Designing a nanobody against the UPF0235 protein C8N29_101217

The surface covered by this nanobody was a largely hydrophobic patch on C8N29_101217, a UPF0235 protein from Pseudomonadota. A loop near the target's C-terminus formed its centre, bordered by two helices, neighbouring loops and the N-terminus.

Target sequence: MATEAIQQHGSDLVLNLHVQPNAARSEFVGLHGQALKVRLHAPPVDGKANDELCRFLAHIFAVNKKSVQLLSGETTRTKRVRVQNVVCLPPSIIKILQGVVS

Starting nanobody: QVQLQESGGGLVQPGSSLRLSCAASGFTFSKFYMHWVRQAPGKGPEWVSIINEKGDEANYATSVKGRFSISRDNPSKTLYLQMNSLRPEDSAVYYCARLATEEEYDEDEPQMYYRGQGTQVTVSS

Co-folded model of the target and the binder:
């Protein structure tokens, strides 16, 4: 699977994300341009939002938190993140991308 | 308890086909997305394919798209991977996998997924 939102590099994935903090729960909700749109259950303070993003991604991809690395966008809503050692893809991401990859 | 058992691997020549099977038990198979993942010696896991609960929508890694086909038979609780036009770079141990649910999730166990023992696929050059 390869789109601008998600790229596979061996056992790693690189995600392009658009982040919306201050949500009732953390979840993928759709596309924003060429990025996956993700809501975060965290205040709109970059440190806390970034911590919640990494926790959420580690949880949903079933990897440890150190396997999740913010590559760019530390202080912006547009972020690139690497997730290492991915075994399973989250169904929520696949549902969003099915129209692009089918 | 969740059990997954892969079978159908073997030693084949490039261009050959193989069909892998995964027998599932210990959970309601039809309620879960299922995955195939592979791992070559000395490398990390590589996601291969995913199929939805009904088996009517699937996605593939770019490296296998057009050659591999995932399917499932919910009554027999069996997941399949049809592998056509096999290449030496497809050589790996293949696993079927399922993510843990929120109720199964343990933050002290960060890699919460289930897989079987794997089945070896070797494509000789």
């Amino acid at each position: 699977m390869a789109t601008e939102a998600i790229q596979q590099h061996g056992s790693d994935l690189v995600l392009n994300l658009h982040v919306q903090p201050n949500a009732a729960r953390s979840e993928f909700v759709g596309l924003h341009g060429q990025a996956l749109k993700v809501r975060l259950h965290a205040p709109p303070v970059d440190g806390k939002a970034n911590d919640e993003l990494c926790r959420f991604l580690a949880h949903i991809f079933a990897v440890n938190k150190k396997s999740v690395q913010l590559l760019s966008g530390e202080t912006t809503r547009t972020k690139r993140v690497r997730v290492q050692n991915v075994v399973c893809l989250p169904p929520s991401i696949i549902k969003i991308l099915q129209g692009v990859v089918s | 308890q969740v059990q997954l058992q892969e079978s159908g691997g073997g030693l084949v020549q490039p261009g050959s086909s193989l069909r892998l099977s995964c027998a599932a038990s210990g959970f309601t198979f039809s309620k879960f997305y299922m995955h195939w993942v592979r791992q070559a010696p000395g490398k990390g896991p590589e996601w291969v394919s995913i199929i939805n609960e009904k088996g009517d929508e699937a996605n593939y890694a770019t490296s296998v798209k057009g050659r591999f086909s995932i399917s499932r038979d919910n009554p027999s609780k069996t997941l399949y991977l049809q592998m056509n036009s096999l290449r030496p770079e497809d050589s790996a141990v293949y696993y079927c996998a399922r993510l843990a649910t929120e109720e199964e999730y343990d933050e002290d166990e960060p890699q919460m997924y289930y897989r079987g023992q794997g089945t070896q696929v070797t494509v000789s050059s």

All structures and binding changes described here were computed from predicted complexes, and none was measured. Residues are numbered sequentially along each chain, without an antibody numbering scheme.

In the starting model, the target's central loop, including Val87, Cys88 and Leu89, met both the nanobody's framework (Val37, Pro45 and Trp47) and its variable loops, or CDRs (His35, Leu99 and Tyr113). CDR1 and CDR2 reached the target helix bearing Pro91 and Gln98, while CDR3 extended to target residues His59 and Ala62. Each trial changed the parent, meaning the best design up to that point.

Trial 1. P110A, in CDR3, gave a far poorer predicted binder. Pro110 had rested against target Asn64, and the alanine variant could not be placed reliably on the target. Proline restricts the backbone, so its removal may have loosened the loop.

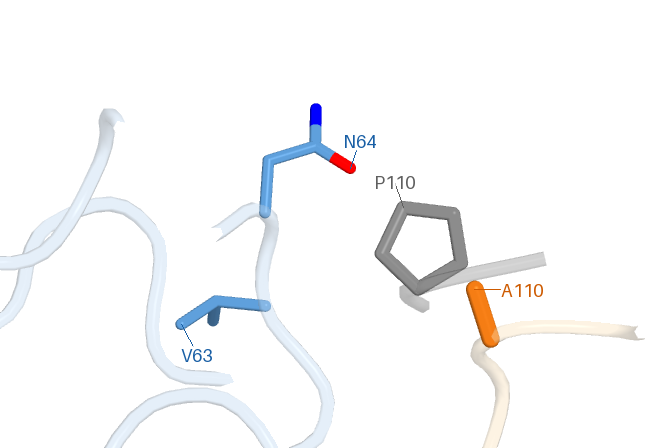
P110A, with the old side chain in gray, the new one in orange, and target Val63 and Asn64 in blue. In every panel, a dashed line is a polar contact in that particular model; the description keeps to bonds found in a majority of the models.

Trial 2. Y33N, in CDR1, was predicted to diminish binding sharply. Tyr33 had lain against Pro91 and Lys95 on the target helix, whereas the variant had no dependable binding mode. Asparagine is short and polar, and probably could not replace the broad surface an aromatic ring offers to a proline and a lysine's carbon chain.

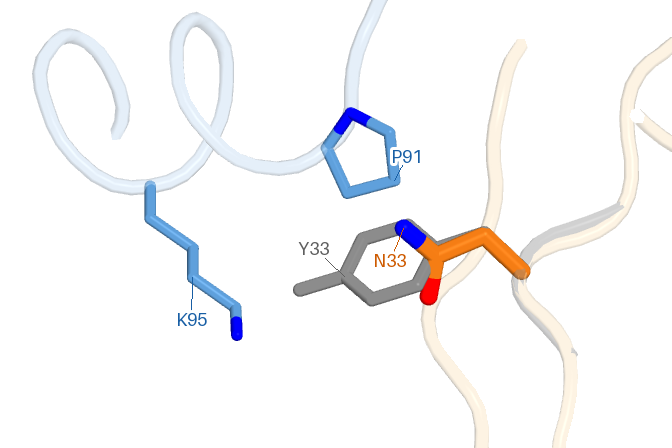
Y33N, overlaid on the parent's pose, beside target Pro91 and Lys95.

Trial 3. With L99S and Y113F, both in CDR3, the nanobody was predicted to bind far more weakly. Leu99 had contacted target Cys88 and Tyr113 target Val87, but the new complex was too uncertain to read. Either the loss of leucine's hydrophobic bulk or the loss of tyrosine's hydroxyl could have mattered.

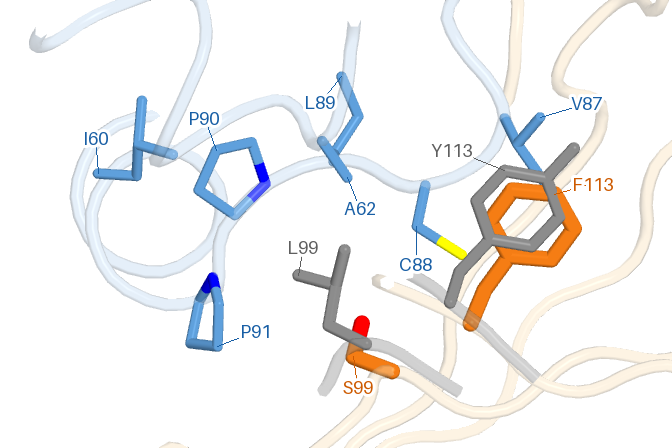
L99S and Y113F, with target residues including Ala62, Val87 and Cys88.

Trial 4. Pairing E57H in CDR2 with M112N in CDR3 produced a much poorer predicted binder. In the parent, Glu57 lay against target Gln98, and Met112 only grazed target Ala62. No trustworthy arrangement emerged for the variant, and the effect of removing a negative charge could not be separated from that of replacing a nonpolar side chain.

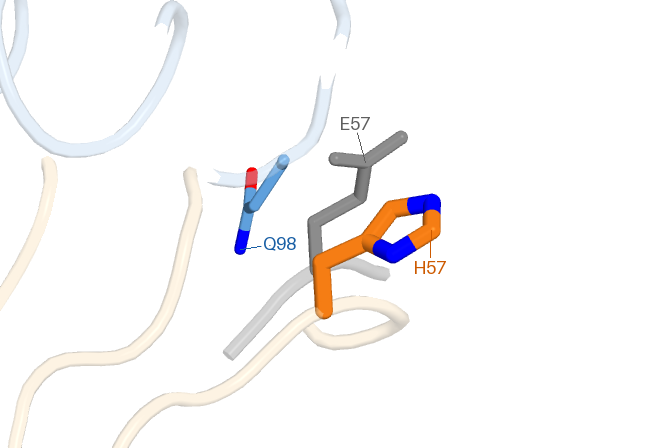
E57H next to target Gln98.

Trial 5. The CDR3 substitution Y113M was predicted to weaken binding greatly. Tyr113 had covered Val87 in the target's central loop, and with methionine the nanobody's position became uncertain. Methionine is hydrophobic too, which suggests that the ring's flat shape or its hydroxyl supplied something a flexible chain did not.

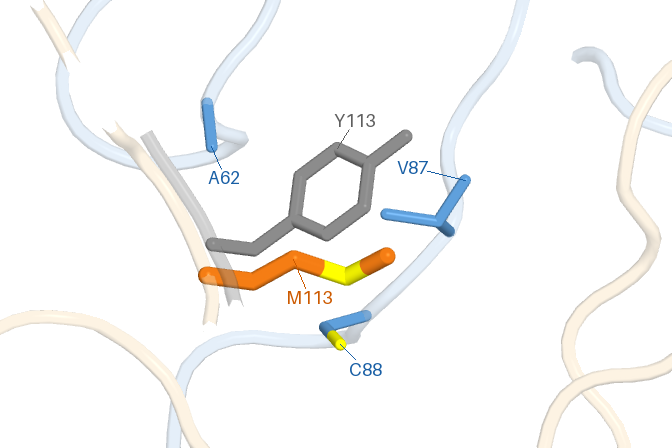
Y113M near target Ala62, Val87 and Cys88.

Trial 6. N59S, in CDR2, left the nanobody a far poorer predicted binder. Asn59 had touched Met1 at the target's N-terminus, and the serine variant yielded no convincing complex. Serine stays polar but has less reach, although that one contact hardly explains so large a drop.

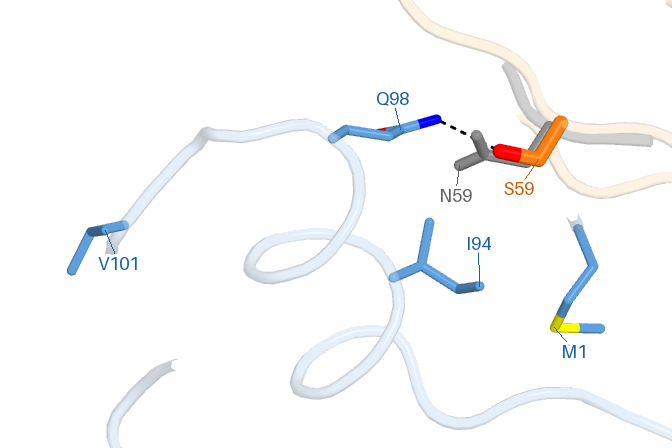
N59S with target Met1, Ile94, Gln98 and Val101.

Trial 7. The Y105N variant, altered in CDR3, was predicted to bind much more weakly. Tyr105 had leaned on target His59, and no clear interface was modelled once it was replaced. Contact between the two rings may have helped hold CDR3 against that helix, a job less suited to a small amide.

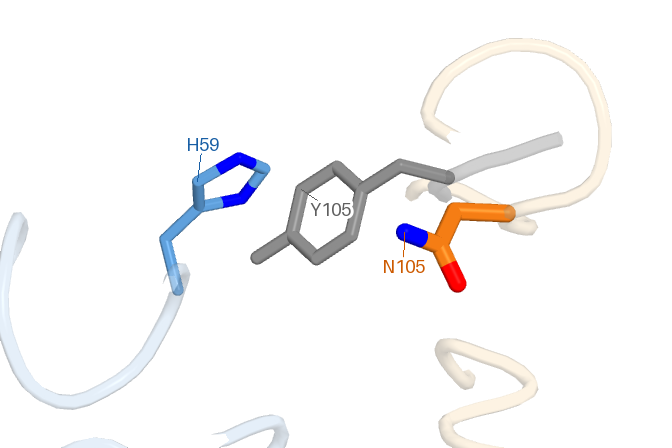
Y105N beside target His59.

Trial 8. A97V, at the base of CDR3, was predicted to diminish binding severely. Ala97 had only brushed target Val87 and Cys88, and the valine variant could not be positioned with confidence. A light contact need not mean spare room, and the branched side chain may have crowded its surroundings.

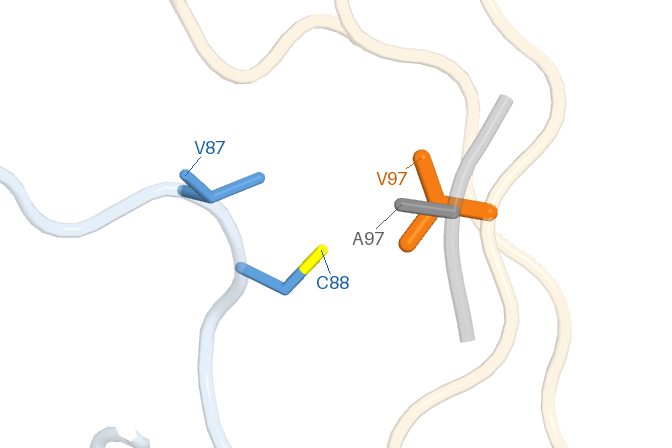
A97V near target Val87 and Cys88.

Trial 9. E102P and M112N, both in CDR3, made a far poorer predicted binder. Glu102 had hydrogen-bonded to target His59, while Met112 skimmed target Ala62. The variant's contacts were unresolved. Proline lacks glutamate's polar side chain and may have bent the loop, but M112N was also present in trial 4, so neither substitution could be singled out.

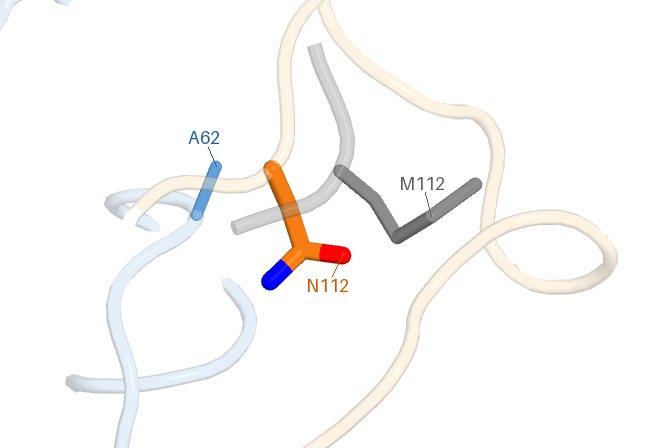
M112N beside target Ala62.

Trial 10. Together, A97I and L99V in CDR3 were predicted to weaken binding substantially. Ala97 had sat just within reach of target Val87 and Cys88, with Leu99 against Cys88, and the variant gave no reliable complex. Crowding at position 97 would agree with trial 8, though shortening Leu99 could also have contributed.

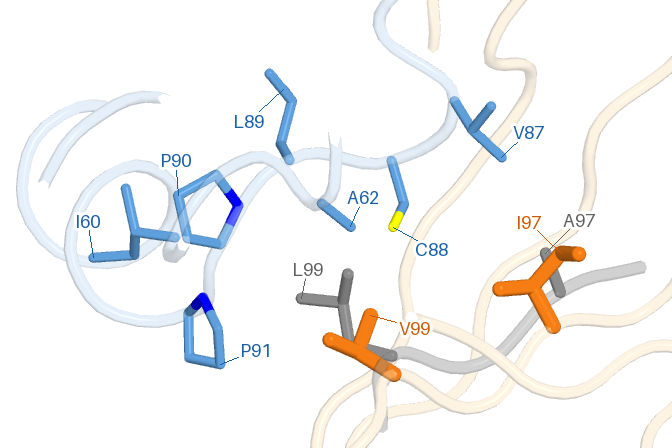
A97I and L99V, with target residues including Val87, Cys88 and Leu89.

Trial 11. I50V, in CDR2, gave a better predicted binder, which replaced the starting design as parent. Valine kept isoleucine's contact with target Ile94. Elsewhere, the nanobody's Tyr33 gained a contact with Ile94, and its Asn59 lost the one with target Met1. Trimming one carbon may have let the target helix settle closer while keeping a hydrophobic partner.

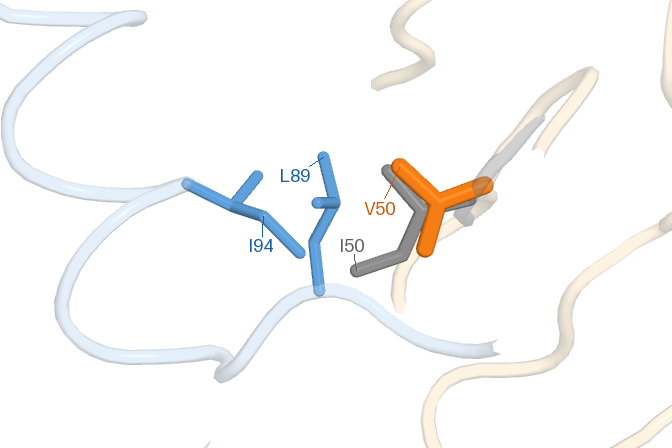
I50V with target Leu89 and Ile94.

Trial 12. M112I, in CDR3, was predicted to diminish binding greatly relative to the new parent. Met112 had made only glancing contact with target Ala62, yet the isoleucine variant had no well-defined placement. Since both residues are hydrophobic, the difficulty may have been shape, with isoleucine branching close to the backbone.

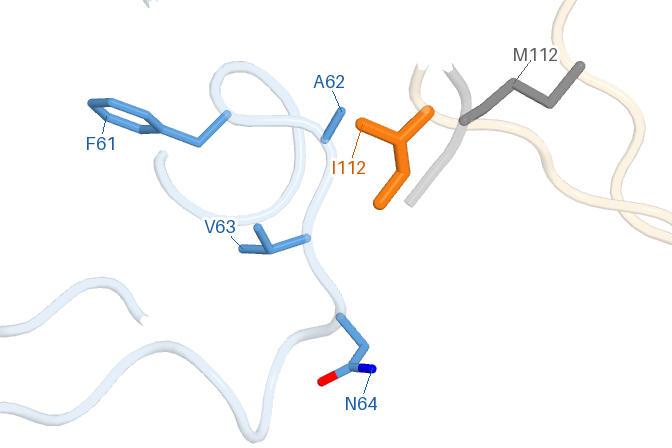
M112I, superimposed on the parent's pose, with target Phe61, Ala62, Val63 and Asn64.

Trial 13. With H35F in CDR1 and E57T in CDR2, the design was predicted to bind far more weakly. His35 had nestled against target Cys88 and Leu89, and Glu57 against target Gln98. The new interface was too uncertain to describe. Phenylalanine cannot make the hydrogen bond to Leu89's backbone seen in the starting model, a possible cost, but E57T could equally have been responsible.

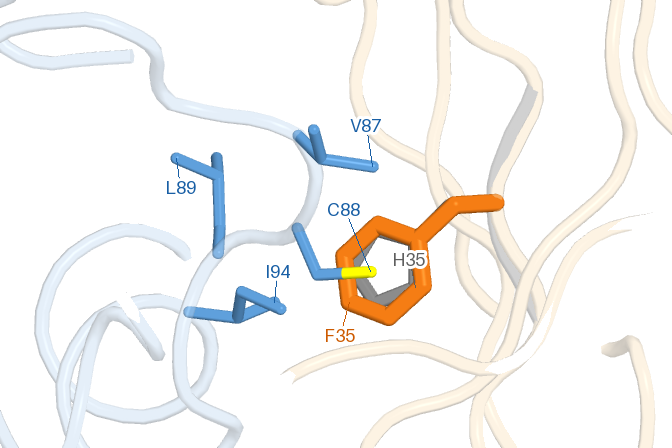
H35F, laid onto the parent's pose, with target Val87, Cys88, Leu89 and Ile94.

Trial 14. L99I, in CDR3, yielded a much poorer predicted binder. Isoleucine still lay against target Cys88, just as leucine had, so the contacts did not explain the result. The two are isomers, and moving the branch nearer the backbone may have disturbed a close fit.

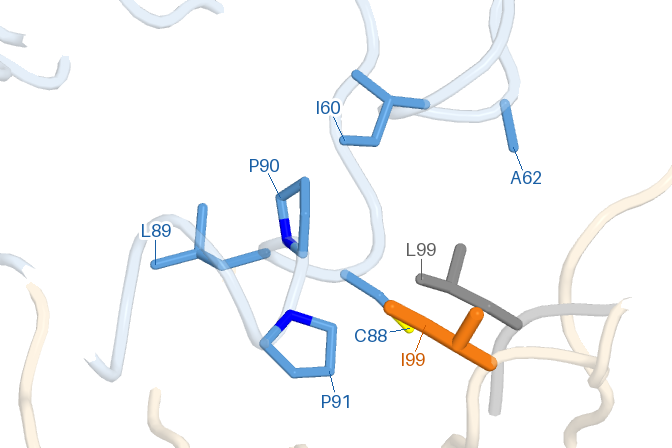
L99I among target residues including Ile60, Ala62, Cys88 and Pro90.

Trial 15. E57L, in CDR2, was predicted to reduce binding steeply. Glu57 had met target Gln98, and the leucine variant lacked a credible binding mode. Histidine, threonine and leucine all removed the negative charge here, so a carboxylate may have suited this polar edge, although only leucine was tested alone.

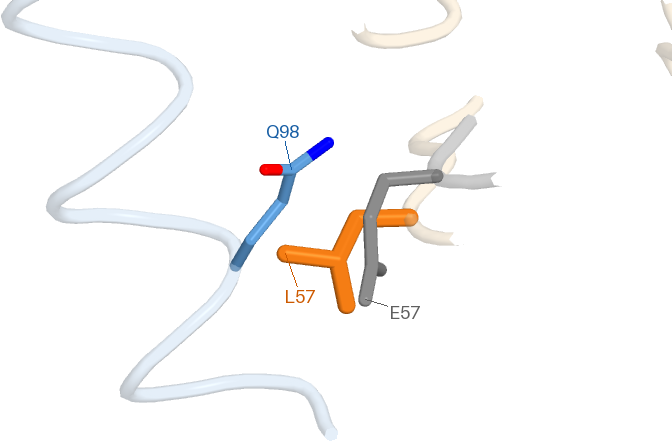
E57L next to target Gln98.

Trial 16. The CDR3 pair L99F and Y113L made the nanobody a far poorer predicted binder. The parent's Leu99 and Tyr113 had touched target Cys88 and Val87 respectively, and no dependable contacts could be assigned afterwards. Both replacements were hydrophobic, suggesting, as trials 5 and 14 did, that this loop called for particular shapes.

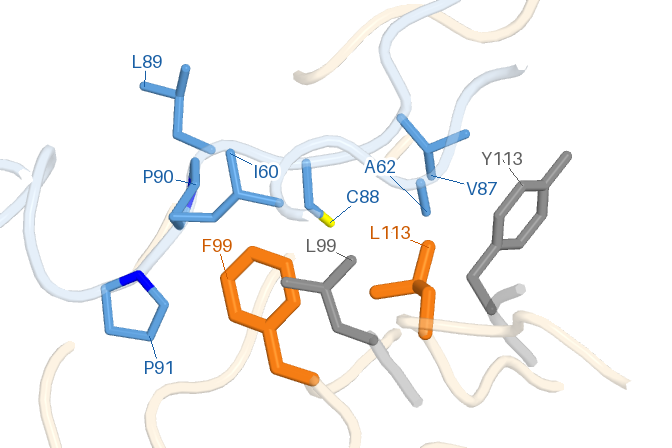
L99F and Y113L, with target residues including Val87, Cys88 and Pro90.

Trial 17. With D56N and A58T, both in CDR2, the design was predicted to bind more tightly, and it became the parent, retaining I50V. Position 56 had no persistent target contact before or after. Ala58 had grazed target Gln98, and Thr58 held no lasting contact in this model. The contacts therefore left the gain unexplained, and neither substitution could be credited alone.

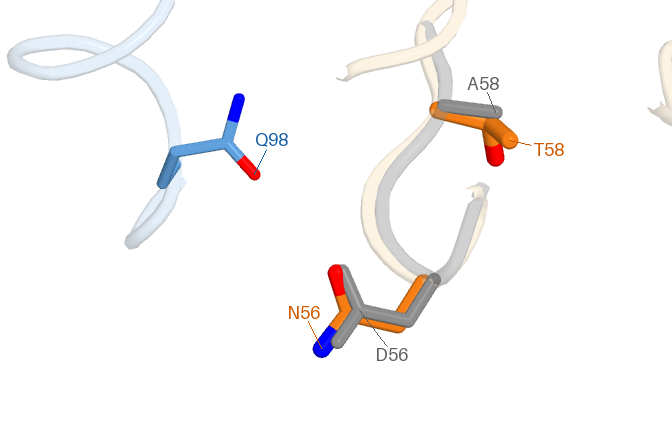
D56N and A58T with target Gln98.

Trial 18. M112Y, in CDR3, was predicted to diminish binding sharply. Where methionine had scarcely reached target Ala62, tyrosine lay against Ala62, Val63 and Asn64 and hydrogen-bonded to Asn64's backbone. These added contacts did not account for the decline. As with isoleucine, a stiffer side chain may have fitted the loop less well than flexible methionine.

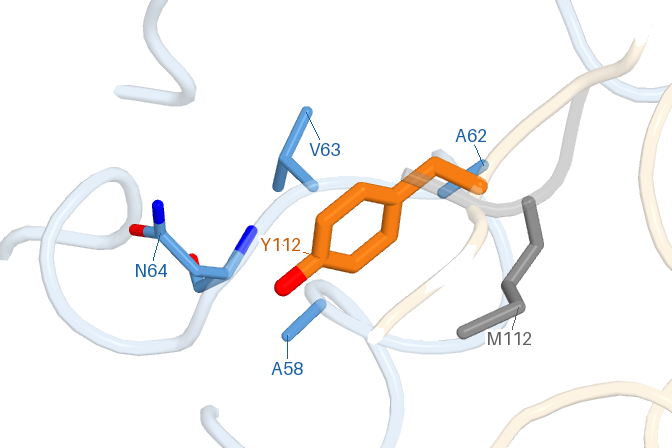
M112Y with target Ala58, Ala62, Val63 and Asn64.

Trial 19. A100P, in CDR3, was predicted to boost binding and was kept. Ala100 had no stable contact with the target, whereas proline rested on target Ala62. The nanobody's Met112 also settled against Ala62, and its Pro45 against target Ser11. The proline ring offered nonpolar surface to alanine's methyl group and may also have steadied the loop.

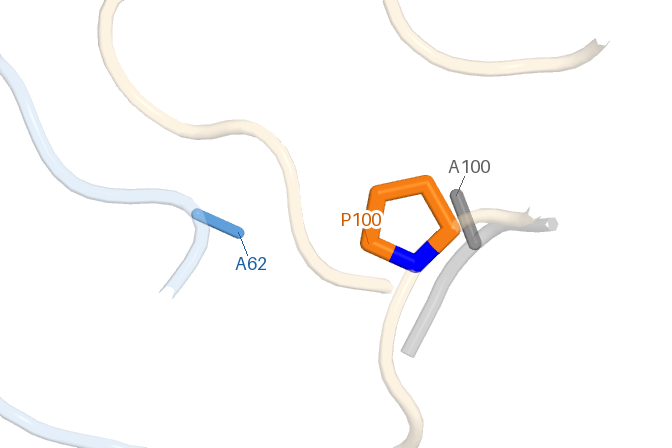
A100P beside target Ala62.

The best design came from trial 19 and carried I50V, D56N, A58T and A100P. It was a far better predicted binder than the starting nanobody, and its interface was modelled with confidence.

Final nanobody: QVQLQESGGGLVQPGSSLRLSCAASGFTFSKFYMHWVRQAPGKGPEWVSVINEKGNETNYATSVKGRFSISRDNPSKTLYLQMNSLRPEDSAVYYCARLPTEEEYDEDEPQMYYRGQGTQVTVSS

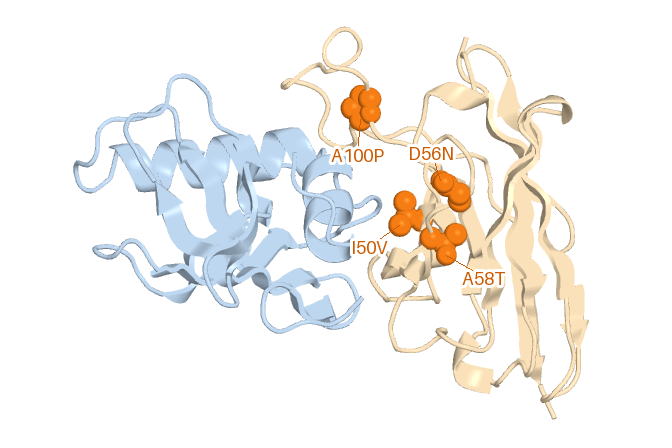
The whole final complex, with the target in pale blue, the nanobody in pale orange and the side chains that differ from the start as orange spheres.

Against this target, the predictions favored a closely fitted, mostly hydrophobic cover for the central loop. The nanobody's Val37, Pro45 and Tyr113 surrounded target Val87, its Leu99 and His35 met Cys88, and its Trp47 and His35 met Leu89, with the histidine also hydrogen-bonding to that residue's backbone. Near the target's N-terminus, the backbones of nanobody Trp47 and Tyr60 bonded to Gln8 and Met1 respectively, and Asn59 again touched Met1 in the final model.

On either side, the predictions favored aromatic rings alongside compact nonpolar residues. Nanobody Tyr33 and Val50 shared target Ile94, and Thr58 made a backbone hydrogen bond to target Gln98 in the final complex. Across the site, nanobody Tyr105 and the hydrogen-bonding Glu102 held target His59, while Pro100 and a flexible Met112 covered target Ala62.

The predictions argued against shrinking the nanobody's tyrosines, enlarging its Ala97, or exchanging its Leu99 or Met112 on hydrophobicity alone. They also favored keeping its Asn59, Glu57 and Pro110, even though the last two were not among the final contacts. Modest changes around an intact core were the ones predicted to help, and extra contacts did not by themselves make a better predicted binder.